# Mutating a minibinder against a Heliorestis nuclease domain

Target, from a Heliorestis protein containing a Phage-Barnase-EndoU-ColicinE5/D-RelE like nuclease 3 domain: MKKRIFDPSSRDIQIVGELDLEKVKSLVGVQFPEATVYIYPGAIKHIKKKHADIFETHYFFIPEIIVAPDYIGKNPKEPASIELYKRLNPTLLVAVKLSPKGYLHLSSFYDLDNAEHKIQKRLRTGRIVPYK

Starting minibinder, 94 residues: GRLSRRERKKEALEREKAPVLQHVRNLFAEERALVRARYKAKEAEPGAGEERDRELASLDRQEQATLEGKSPELPEFTRAFKIMERRVDRRFAQ

This is the structural model for those sequences.
Amino acid sequence: MKKRIFDPSSRDIQIVGELDLEKVKSLVGVQFPEATVYIYPGAIKHIKKKHADIFETHYFFIPEIIVAPDYIGKNPKEPASIELYKRLNPTLLVAVKLSPKGYLHLSSFYDLDNAEHKIQKRLRTGRIVPYK
Amino acid sequence: GRLSRRERKKEALEREKAPVLQHVRNLFAEERALVRARYKAKEAEPGAGEERDRELASLDRQEQATLEGKSPELPEFTRAFKIMERRVDRRFAQ
Repeated sequence: MKKRIFDPSSRDIQIVGELDLEKVKSLVGVQFPEATVYIYPGAIKHIKKKHADIFETHYFFIPEIIVAPDYIGKNPKEPASIELYKRLNPTLLVAVKLSPKGYLHLSSFYDLDNAEHKIQKRLRTGRIVPYK
Repeated sequence: GRLSRRERKKEALEREKAPVLQHVRNLFAEERALVRARYKAKEAEPGAGEERDRELASLDRQEQATLEGKSPELPEFTRAFKIMERRVDRRFAQ
């Protein structure tokens, strides 16, 4: 049980999930060198500073969002990163980014404002696709 | 009649909690599957079935306590439910 969620108070680098690299490549055209997604203590600190309430109520969904999101896409402003969306009331967004050293890490976690409107718009424009 | 303010608040809280409650159920379903797999590998050993049943019963108790927001082992869910309750309370105080 204790290994089912990462420890937000840890000062260690932790694993939060593994991407399906073939599916990511197929759906959004990004080829990553490794599947393992890490979370750094600094990212936790940053998320808690900006999004404390949603972090405290929903951080334990992070592994599920990484392995089984509802939608996947790319941020047009950051081509080397992907965005994973899950409808969990609210809709949550996890951003995963490739570091210069070749490691994938969670860079953002937050609830999406006006989520249904944004999802429909982003689906129409091709920014996101269903994760199938 | 129409729903009272108290009833609408209760429904809003249940809607807010529902994904977390389902997440808890899924976590414990996975833990039970792991217990069953471990004891399947040991099923010829004397007492393995009784040990498995004790572990499964313990997981059932932990799950129920967690769903009720009373788990001593998984206080993160108790905390999450309290934050959700406060958030809903603030929404209905206006």

The site spans a helical stretch of the target, including Glu56, Thr57, Tyr59, Phe60 and Phe61, and loops carrying Met1, Arg4, Ile5, Leu88 and Asn89. The binder meets it mainly with helices 1 and 3. All structures and binding outcomes here are computed rather than measured.

Each mutant is built on and compared with the reference, the best design so far. Residues belong to the binder unless assigned to the target.

## R15Y + I83L

Problem: How would you describe the predicted impact of R15Y + I83L on binding?

Solution: Positive, most likely. On helix 1, Arg15 makes only a backbone hydrogen bond to target Asn89. Tyr15 keeps it, adds further hydrogen bonding and packs against that residue, as does Pro19 now. On helix 3, Leu83 covers target Glu56 and Thr57 just as Ile83 does, while Glu76 loosens from target Tyr59. Tyrosine's ring and hydroxyl plausibly suit the exposed amide, though neither mutation is isolated. This mutant becomes the reference.

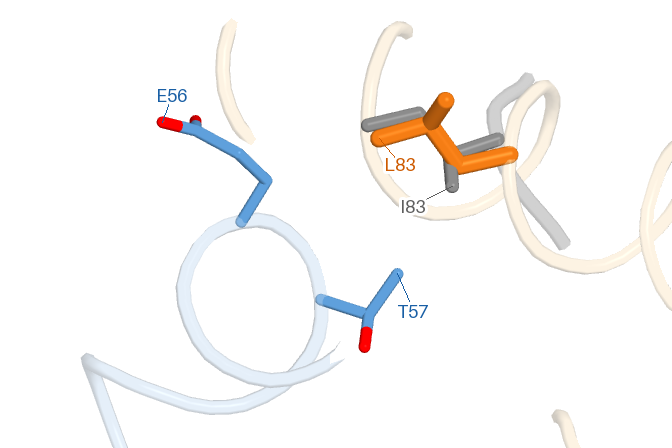
I83L beside target Glu56 and Thr57, with the old side chain gray, the new one orange and target residues blue. The close-ups each come from a single predicted structure, whose polar contacts are dashed; only those that persist from model to model count as bonds in the text.

## L74I + F77Y

Problem: Is L74I + F77Y predicted to compromise binding?

Solution: Yes, it compromises it. Loop residue Leu74 only grazes target Met1 and Lys3, whereas Ile74 packs against that methionine. Tyr77, like Phe77, rests on target Phe60, but nearby Ala80 loses target Thr57. The added hydroxyl may fit poorly on this nonpolar surface, although either mutation could be responsible. The reference stays.

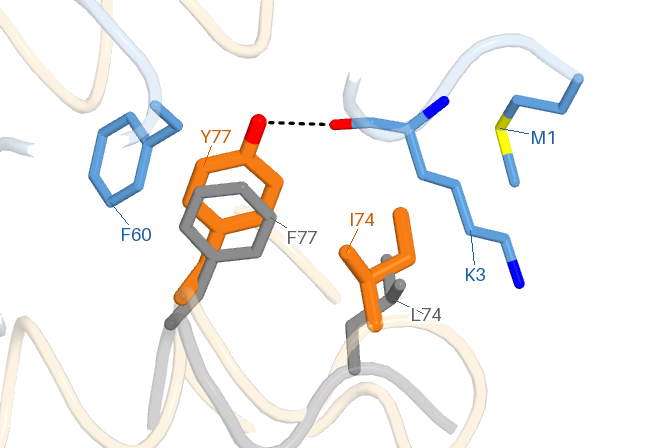
L74I + F77Y with target Met1, Lys3 and Phe60.

## H23F + M84H

Problem: Should we expect H23F + M84H to boost binding?

Solution: No, expect about the same. Phe23 keeps the histidine's contacts with target Phe60 and Phe61 and also reaches target Ile5, as Phe77 now does. His84 replaces methionine against target Thr57, which Ala80 no longer touches. Gains and losses may cancel, and neither mutation is kept.

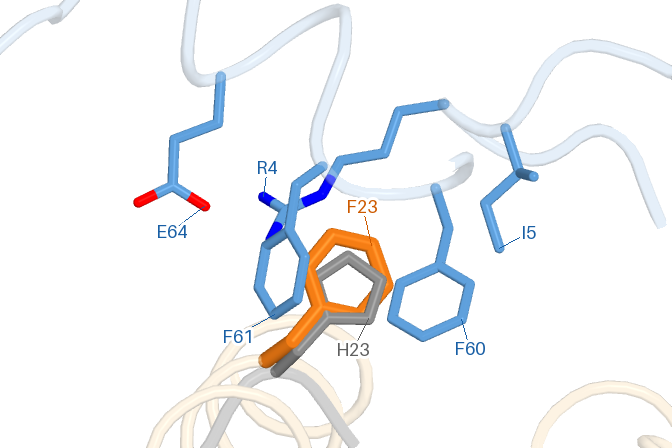
H23F near target Ile5, Phe60 and Phe61.

## E76K + R87M

Problem: Does predicted binding survive E76K + R87M intact?

Solution: No, it weakens greatly, and the model cannot place the binder reliably. In the reference, Glu76 brushes target Tyr59 and Arg87 hydrogen-bonds to target Thr57. Methionine cannot replace that bond, and lysine brings positive charge near the target's basic Lys2, Lys3 and Arg4. Either could hurt, and both are dropped.

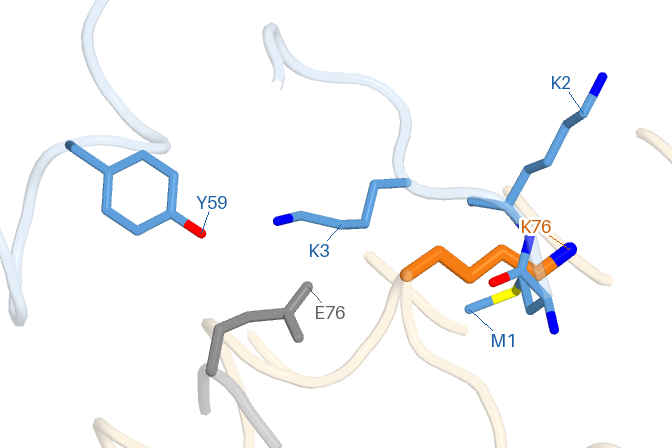
E76K, laid onto the reference pose, near target Met1, Lys2, Lys3 and Tyr59.

## E16A

Problem: What is the predicted binding outcome of E16A?

Solution: An improvement. Glutamate and alanine at this helix 1 position both make only marginal contact with target Asn89, so the contacts do not explain the gain. Alanine favors helices and removes a charge from the interface rim, and either might help. E16A joins the reference.

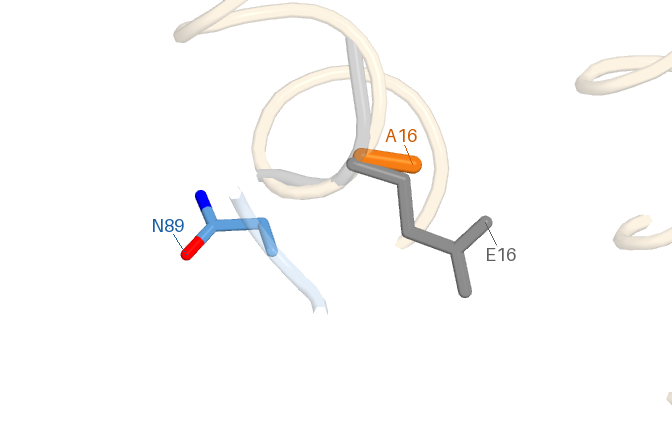
E16A beside target Asn89.

## E76S

Problem: Is E76S positive, negative or null for predicted affinity?

Solution: Negative, most likely. Serine, like glutamate, just skims target Tyr59 and Phe60. New contacts elsewhere, from Glu30 to target Arg4, Glu31 to the target Met1 backbone and Phe77 to target Ile5, do not compensate. This single mutation shows that Glu76 matters more than its light contact suggests, perhaps because its charge complements the target's basic N-terminus. Glu76 stays.

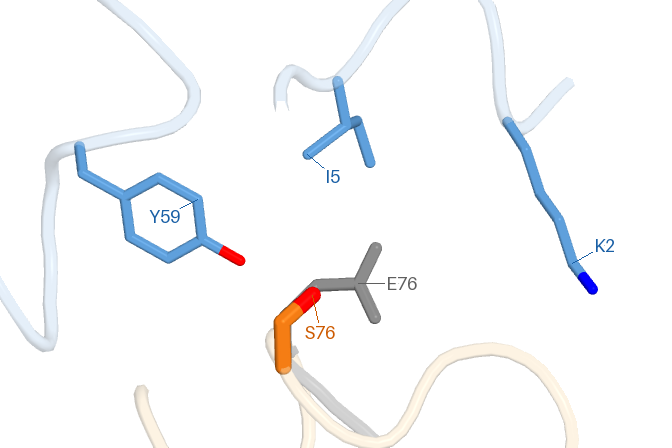
E76S near target Lys2, Ile5 and Tyr59.

## R25A + P75E

Problem: How would you describe the predicted impact of R25A + P75E?

Solution: Negligible, most likely. Neither position 25 on helix 1 nor position 75 on helix 3 touches the target consistently, before or after. Altering charge outside the contact surface seems to achieve little here, and the reference stands.

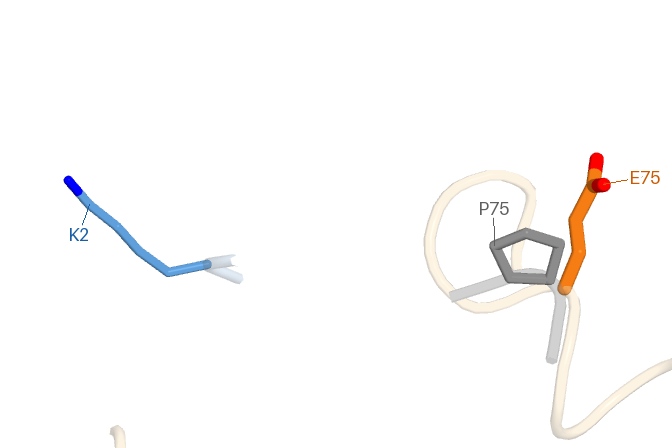
P75E with target Lys2.

## R25A + E76Y

Problem: Does R25A + E76Y compromise predicted binding?

Solution: Yes, it does. Ala25 stays clear of the target, like the arginine. Tyr76 packs against target Ile5, Tyr59 and Phe60, far more closely than the glutamate. Since R25A appears harmless alongside P75E, E76Y is the likelier cause, suggesting that packing cannot substitute for the carboxylate. The mutant is set aside.

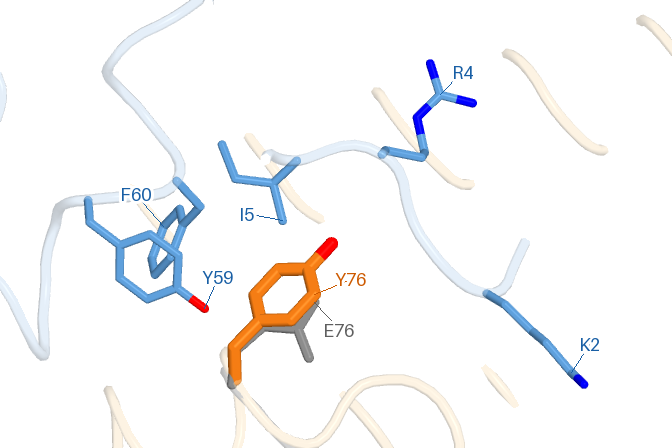
E76Y among target Lys2, Arg4, Ile5, Tyr59 and Phe60.

## E76Y + M84I

Problem: Should we expect a binding boost from E76Y + M84I?

Solution: No, expect a decline. Tyr76 trades glutamate's faint contacts with target Tyr59 and Phe60 for packing on target Ile5. Ile84 meets target Thr57 as methionine does. Losing the charge at 76 again fits the result, though the branched isoleucine may contribute. Neither is adopted.

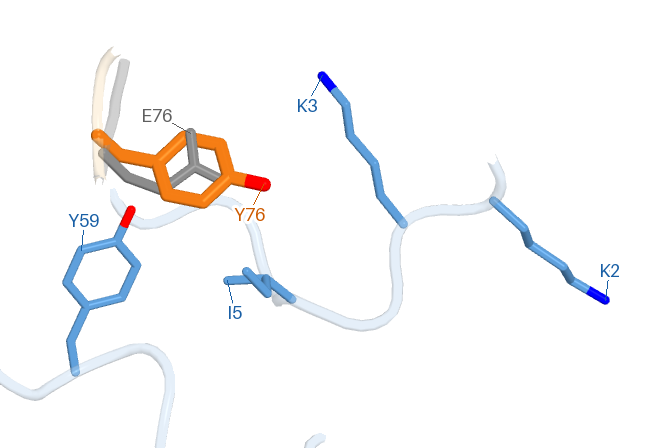
E76Y with target Lys2, Lys3, Ile5 and Tyr59.

## E76Y + F77Y

Problem: Does modelled binding come through E76Y + F77Y intact?

Solution: No, it weakens sharply. Tyr76 settles against target Ile5 and Tyr59, Tyr77 retains the phenylalanine's contact with target Phe60, and Glu31 gains a salt bridge to target Arg4. Those contacts do not account for the loss. Each tyrosine appears in an earlier weaker mutant, so their costs may add. The reference is unchanged.

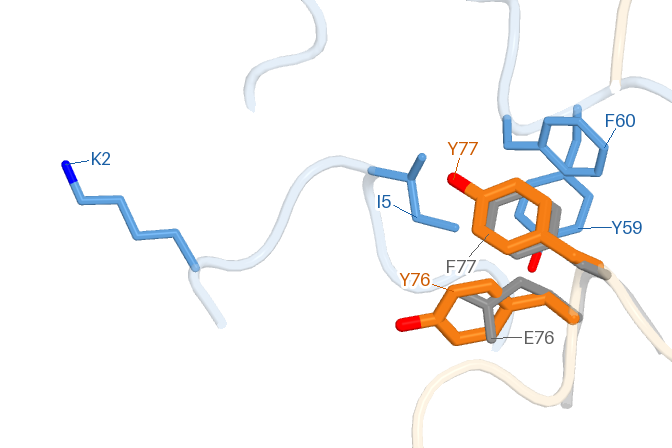
E76Y + F77Y near target Lys2, Ile5, Tyr59 and Phe60.

## L27F + E76Y

Problem: What binding outcome is predicted for L27F + E76Y?

Solution: A large reduction. Leu27 on helix 1 has no consistent contact in this reference, whereas Phe27 reaches target Met1 and Arg4. Tyr76 again lies against target Ile5. Beyond the lost charge, two new rings may crowd the target's N-terminal segment. Both mutations are discarded.

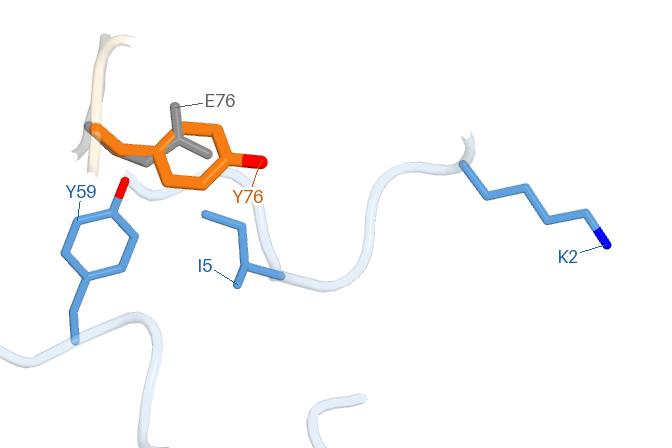
E76Y beside target Lys2, Ile5 and Tyr59.

## E31K + M84R

Problem: Rate E31K + M84R as positive, negative or null for predicted affinity.

Solution: Strongly negative, most likely. Lys31 gives up glutamate's packing on target Met1. Arg84 leaves methionine's place on target Thr57 to hydrogen-bond with target His58 and the backbone of target Leu88 and Asn89. The binder shifts: Glu30 gains packing on target Arg4, but Tyr15's hydrogen bonds and Pro19's contact with target Asn89 disappear. The arginine may displace that anchor, or the lysine may be repelled by the target's N-terminus. Neither is kept.

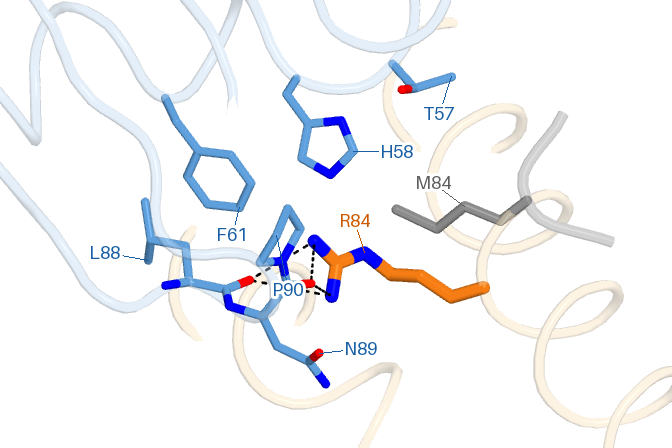
M84R among target Thr57, His58, Phe61, Leu88, Asn89 and Pro90.

## Y15A + S58D

Problem: How would you describe the expected effect of Y15A + S58D on binding?

Solution: Negative, most likely. Ala15 preserves the backbone hydrogen bond to target Asn89 but loses tyrosine's packing and additional bonding. Binder position 58, on helix 2, makes no lasting contact as serine or aspartate. The missing tyrosine is therefore the probable cause, and the reference holds.

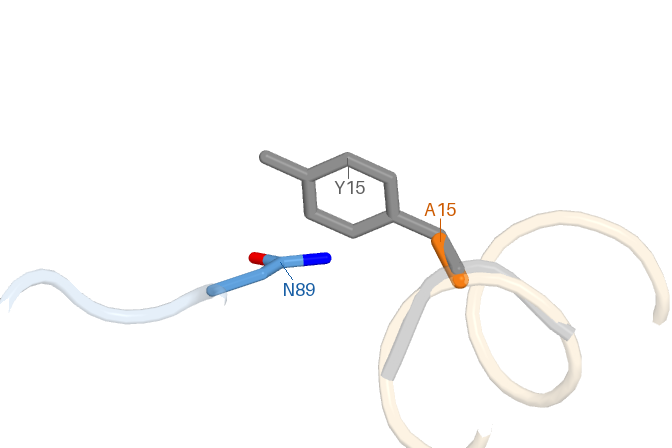
Y15A beside target Asn89.

## P19Q + L27I

Problem: Is P19Q + L27I expected to compromise binding?

Solution: Yes, severely, with no reliable docking found. In the reference, Pro19 nestles against target Leu88 and Asn89, while Leu27 lacks a regular partner. Replacing proline's compact ring with a long polar chain is the more obvious suspect, and it may also reshape helix 1. The pair is rejected.

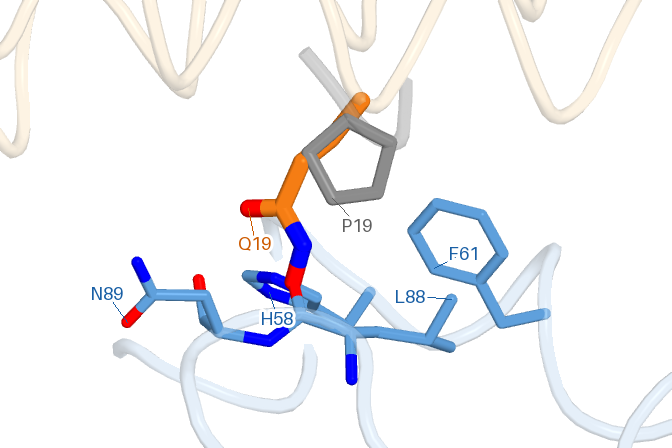
P19Q near target His58, Phe61, Leu88 and Asn89.

## F77T + R79H

Problem: Should we expect F77T + R79H to boost binding?

Solution: Yes, a boost is likely. The smaller Thr77 still packs on target Phe60, while His79 only brushes target Glu56, giving up arginine's salt bridge. Elsewhere on helix 3, Glu76 now packs on target Phe60 and Arg87 forms a salt bridge with target Asp53. Less bulk may let the helix seat better, but the credit cannot be divided. This mutant becomes the reference.

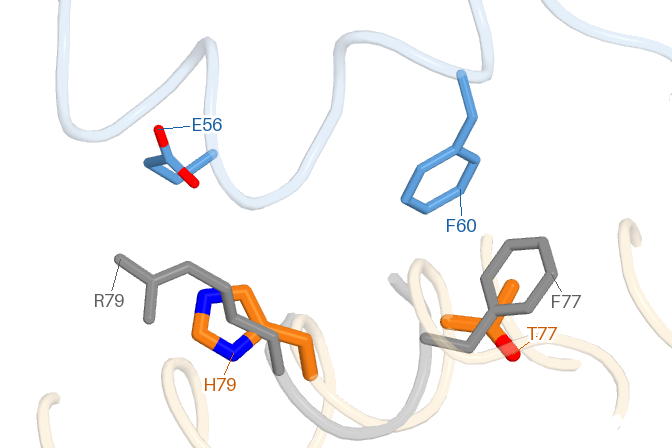
F77T + R79H with target Glu56 and Phe60.

## P19A + M84L

Problem: Does predicted binding survive P19A + M84L intact?

Solution: No, it falls steeply, and no dependable complex emerges. In the reference, Pro19 fits against target Phe61, Leu88 and Asn89, and Met84 against target Thr57. Both mutants lacking Pro19 lose a reliable placement, suggesting that its ring or backbone constraint matters, although each carries a second mutation. The reference remains.

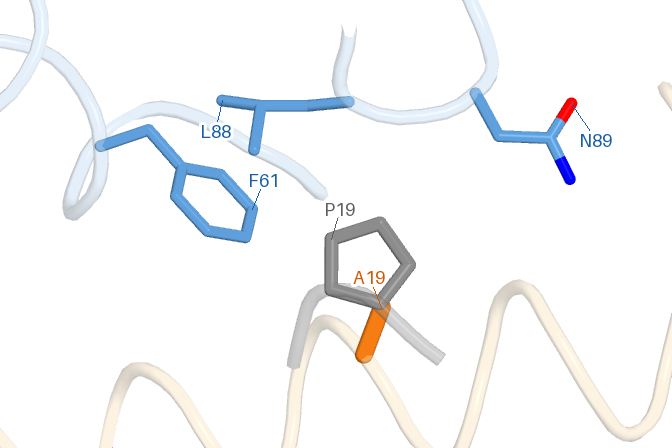
P19A near target Phe61, Leu88 and Asn89.

## A16F + L83M

Problem: What is the computed binding outcome of A16F + L83M?

Solution: No meaningful shift. Phe16, like alanine, hardly reaches target Asn89, and Met83 takes over leucine's packing on target Glu56 and Thr57. His79 gains packing and a hydrogen bond with target Glu56, while Met84 loses target Thr57. Both mutated positions seem tolerant of nonpolar alternatives, but neither change is carried forward.

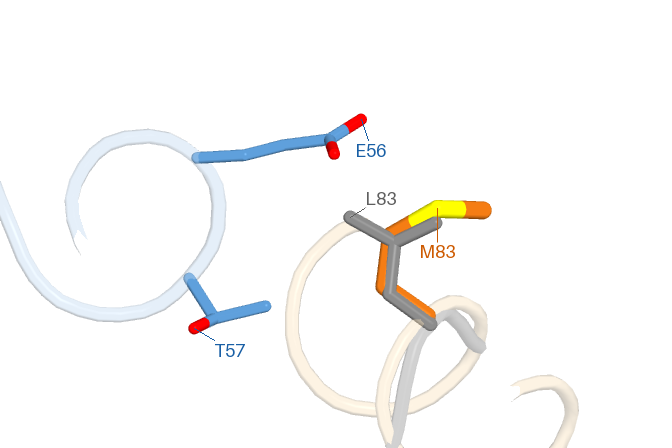
L83M beside target Glu56 and Thr57.

## Y15R + H23A

Problem: Rate Y15R + H23A as positive, negative or null for predicted affinity.

Solution: Strongly negative, most likely. The binder adopts a different pose, in which Arg15 keeps none of tyrosine's contacts with target Asn89. Ala23 touches target Phe61 but loses histidine's contact with target Phe60. The starting design docks with Arg15, so removing the ring at 23 probably contributes. The mutant is not retained.

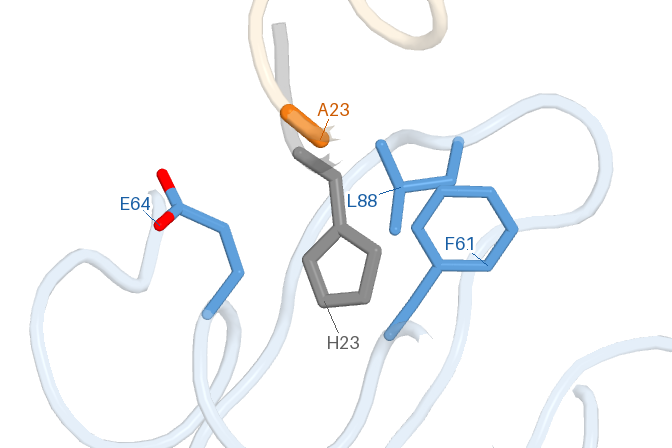
H23A, with the reference binder laid onto the new pose, near target Phe61, Glu64 and Leu88.

## The resulting design

The best design carries R15Y + E16A + F77T + R79H + I83L. Its predicted binding is far better than the starting design's, and its interface is modelled with confidence.

Final sequence: GRLSRRERKKEALEYAKAPVLQHVRNLFAEERALVRARYKAKEAEPGAGEERDRELASLDRQEQATLEGKSPELPETTHAFKLMERRVDRRFAQ

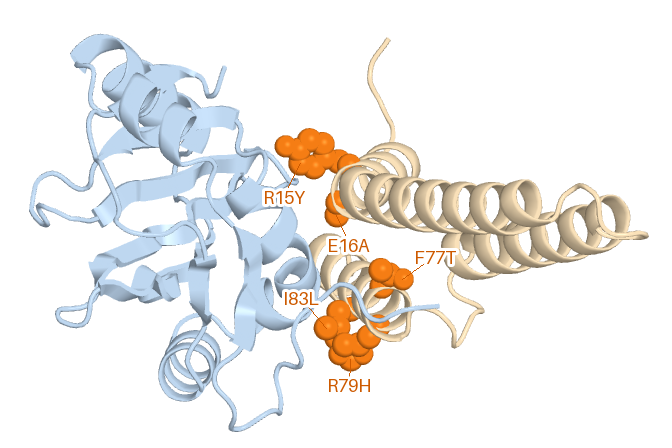
The final complex, with the target pale blue, the binder pale orange and side chains differing from the start as orange spheres.

## What this target wants

On helix 1, the predictions favor Tyr15 for packing and hydrogen bonding with target Asn89, Ala16 over glutamate, and the compact Pro19 against target Phe61, Leu88 and Asn89. Val20 and a ring at 23, histidine or perhaps phenylalanine, cover target Phe60 and Phe61. At the target's N-terminus, Leu27 and Glu30 meet its Arg4, while Phe28, Glu31 and loop residue Leu74 meet its Met1.

On helix 3, they favor the acidic Glu76, and Thr77 paired with His79. The small Ala80 lies against target Thr57 and Phe60, nonpolar side chains at 83 and 84 cover target Thr57, and Arg87 pairs with target Asp53.

The predictions argue most directly against replacing Glu76, even with a residue that packs more. With less certainty, since these mutations come in pairs, they disfavor losing Pro19, trimming the rings at 15 or 23, tyrosine at 77, and positive charge at 31 or 84. Extra contacts alone do not reliably improve predicted binding on this surface.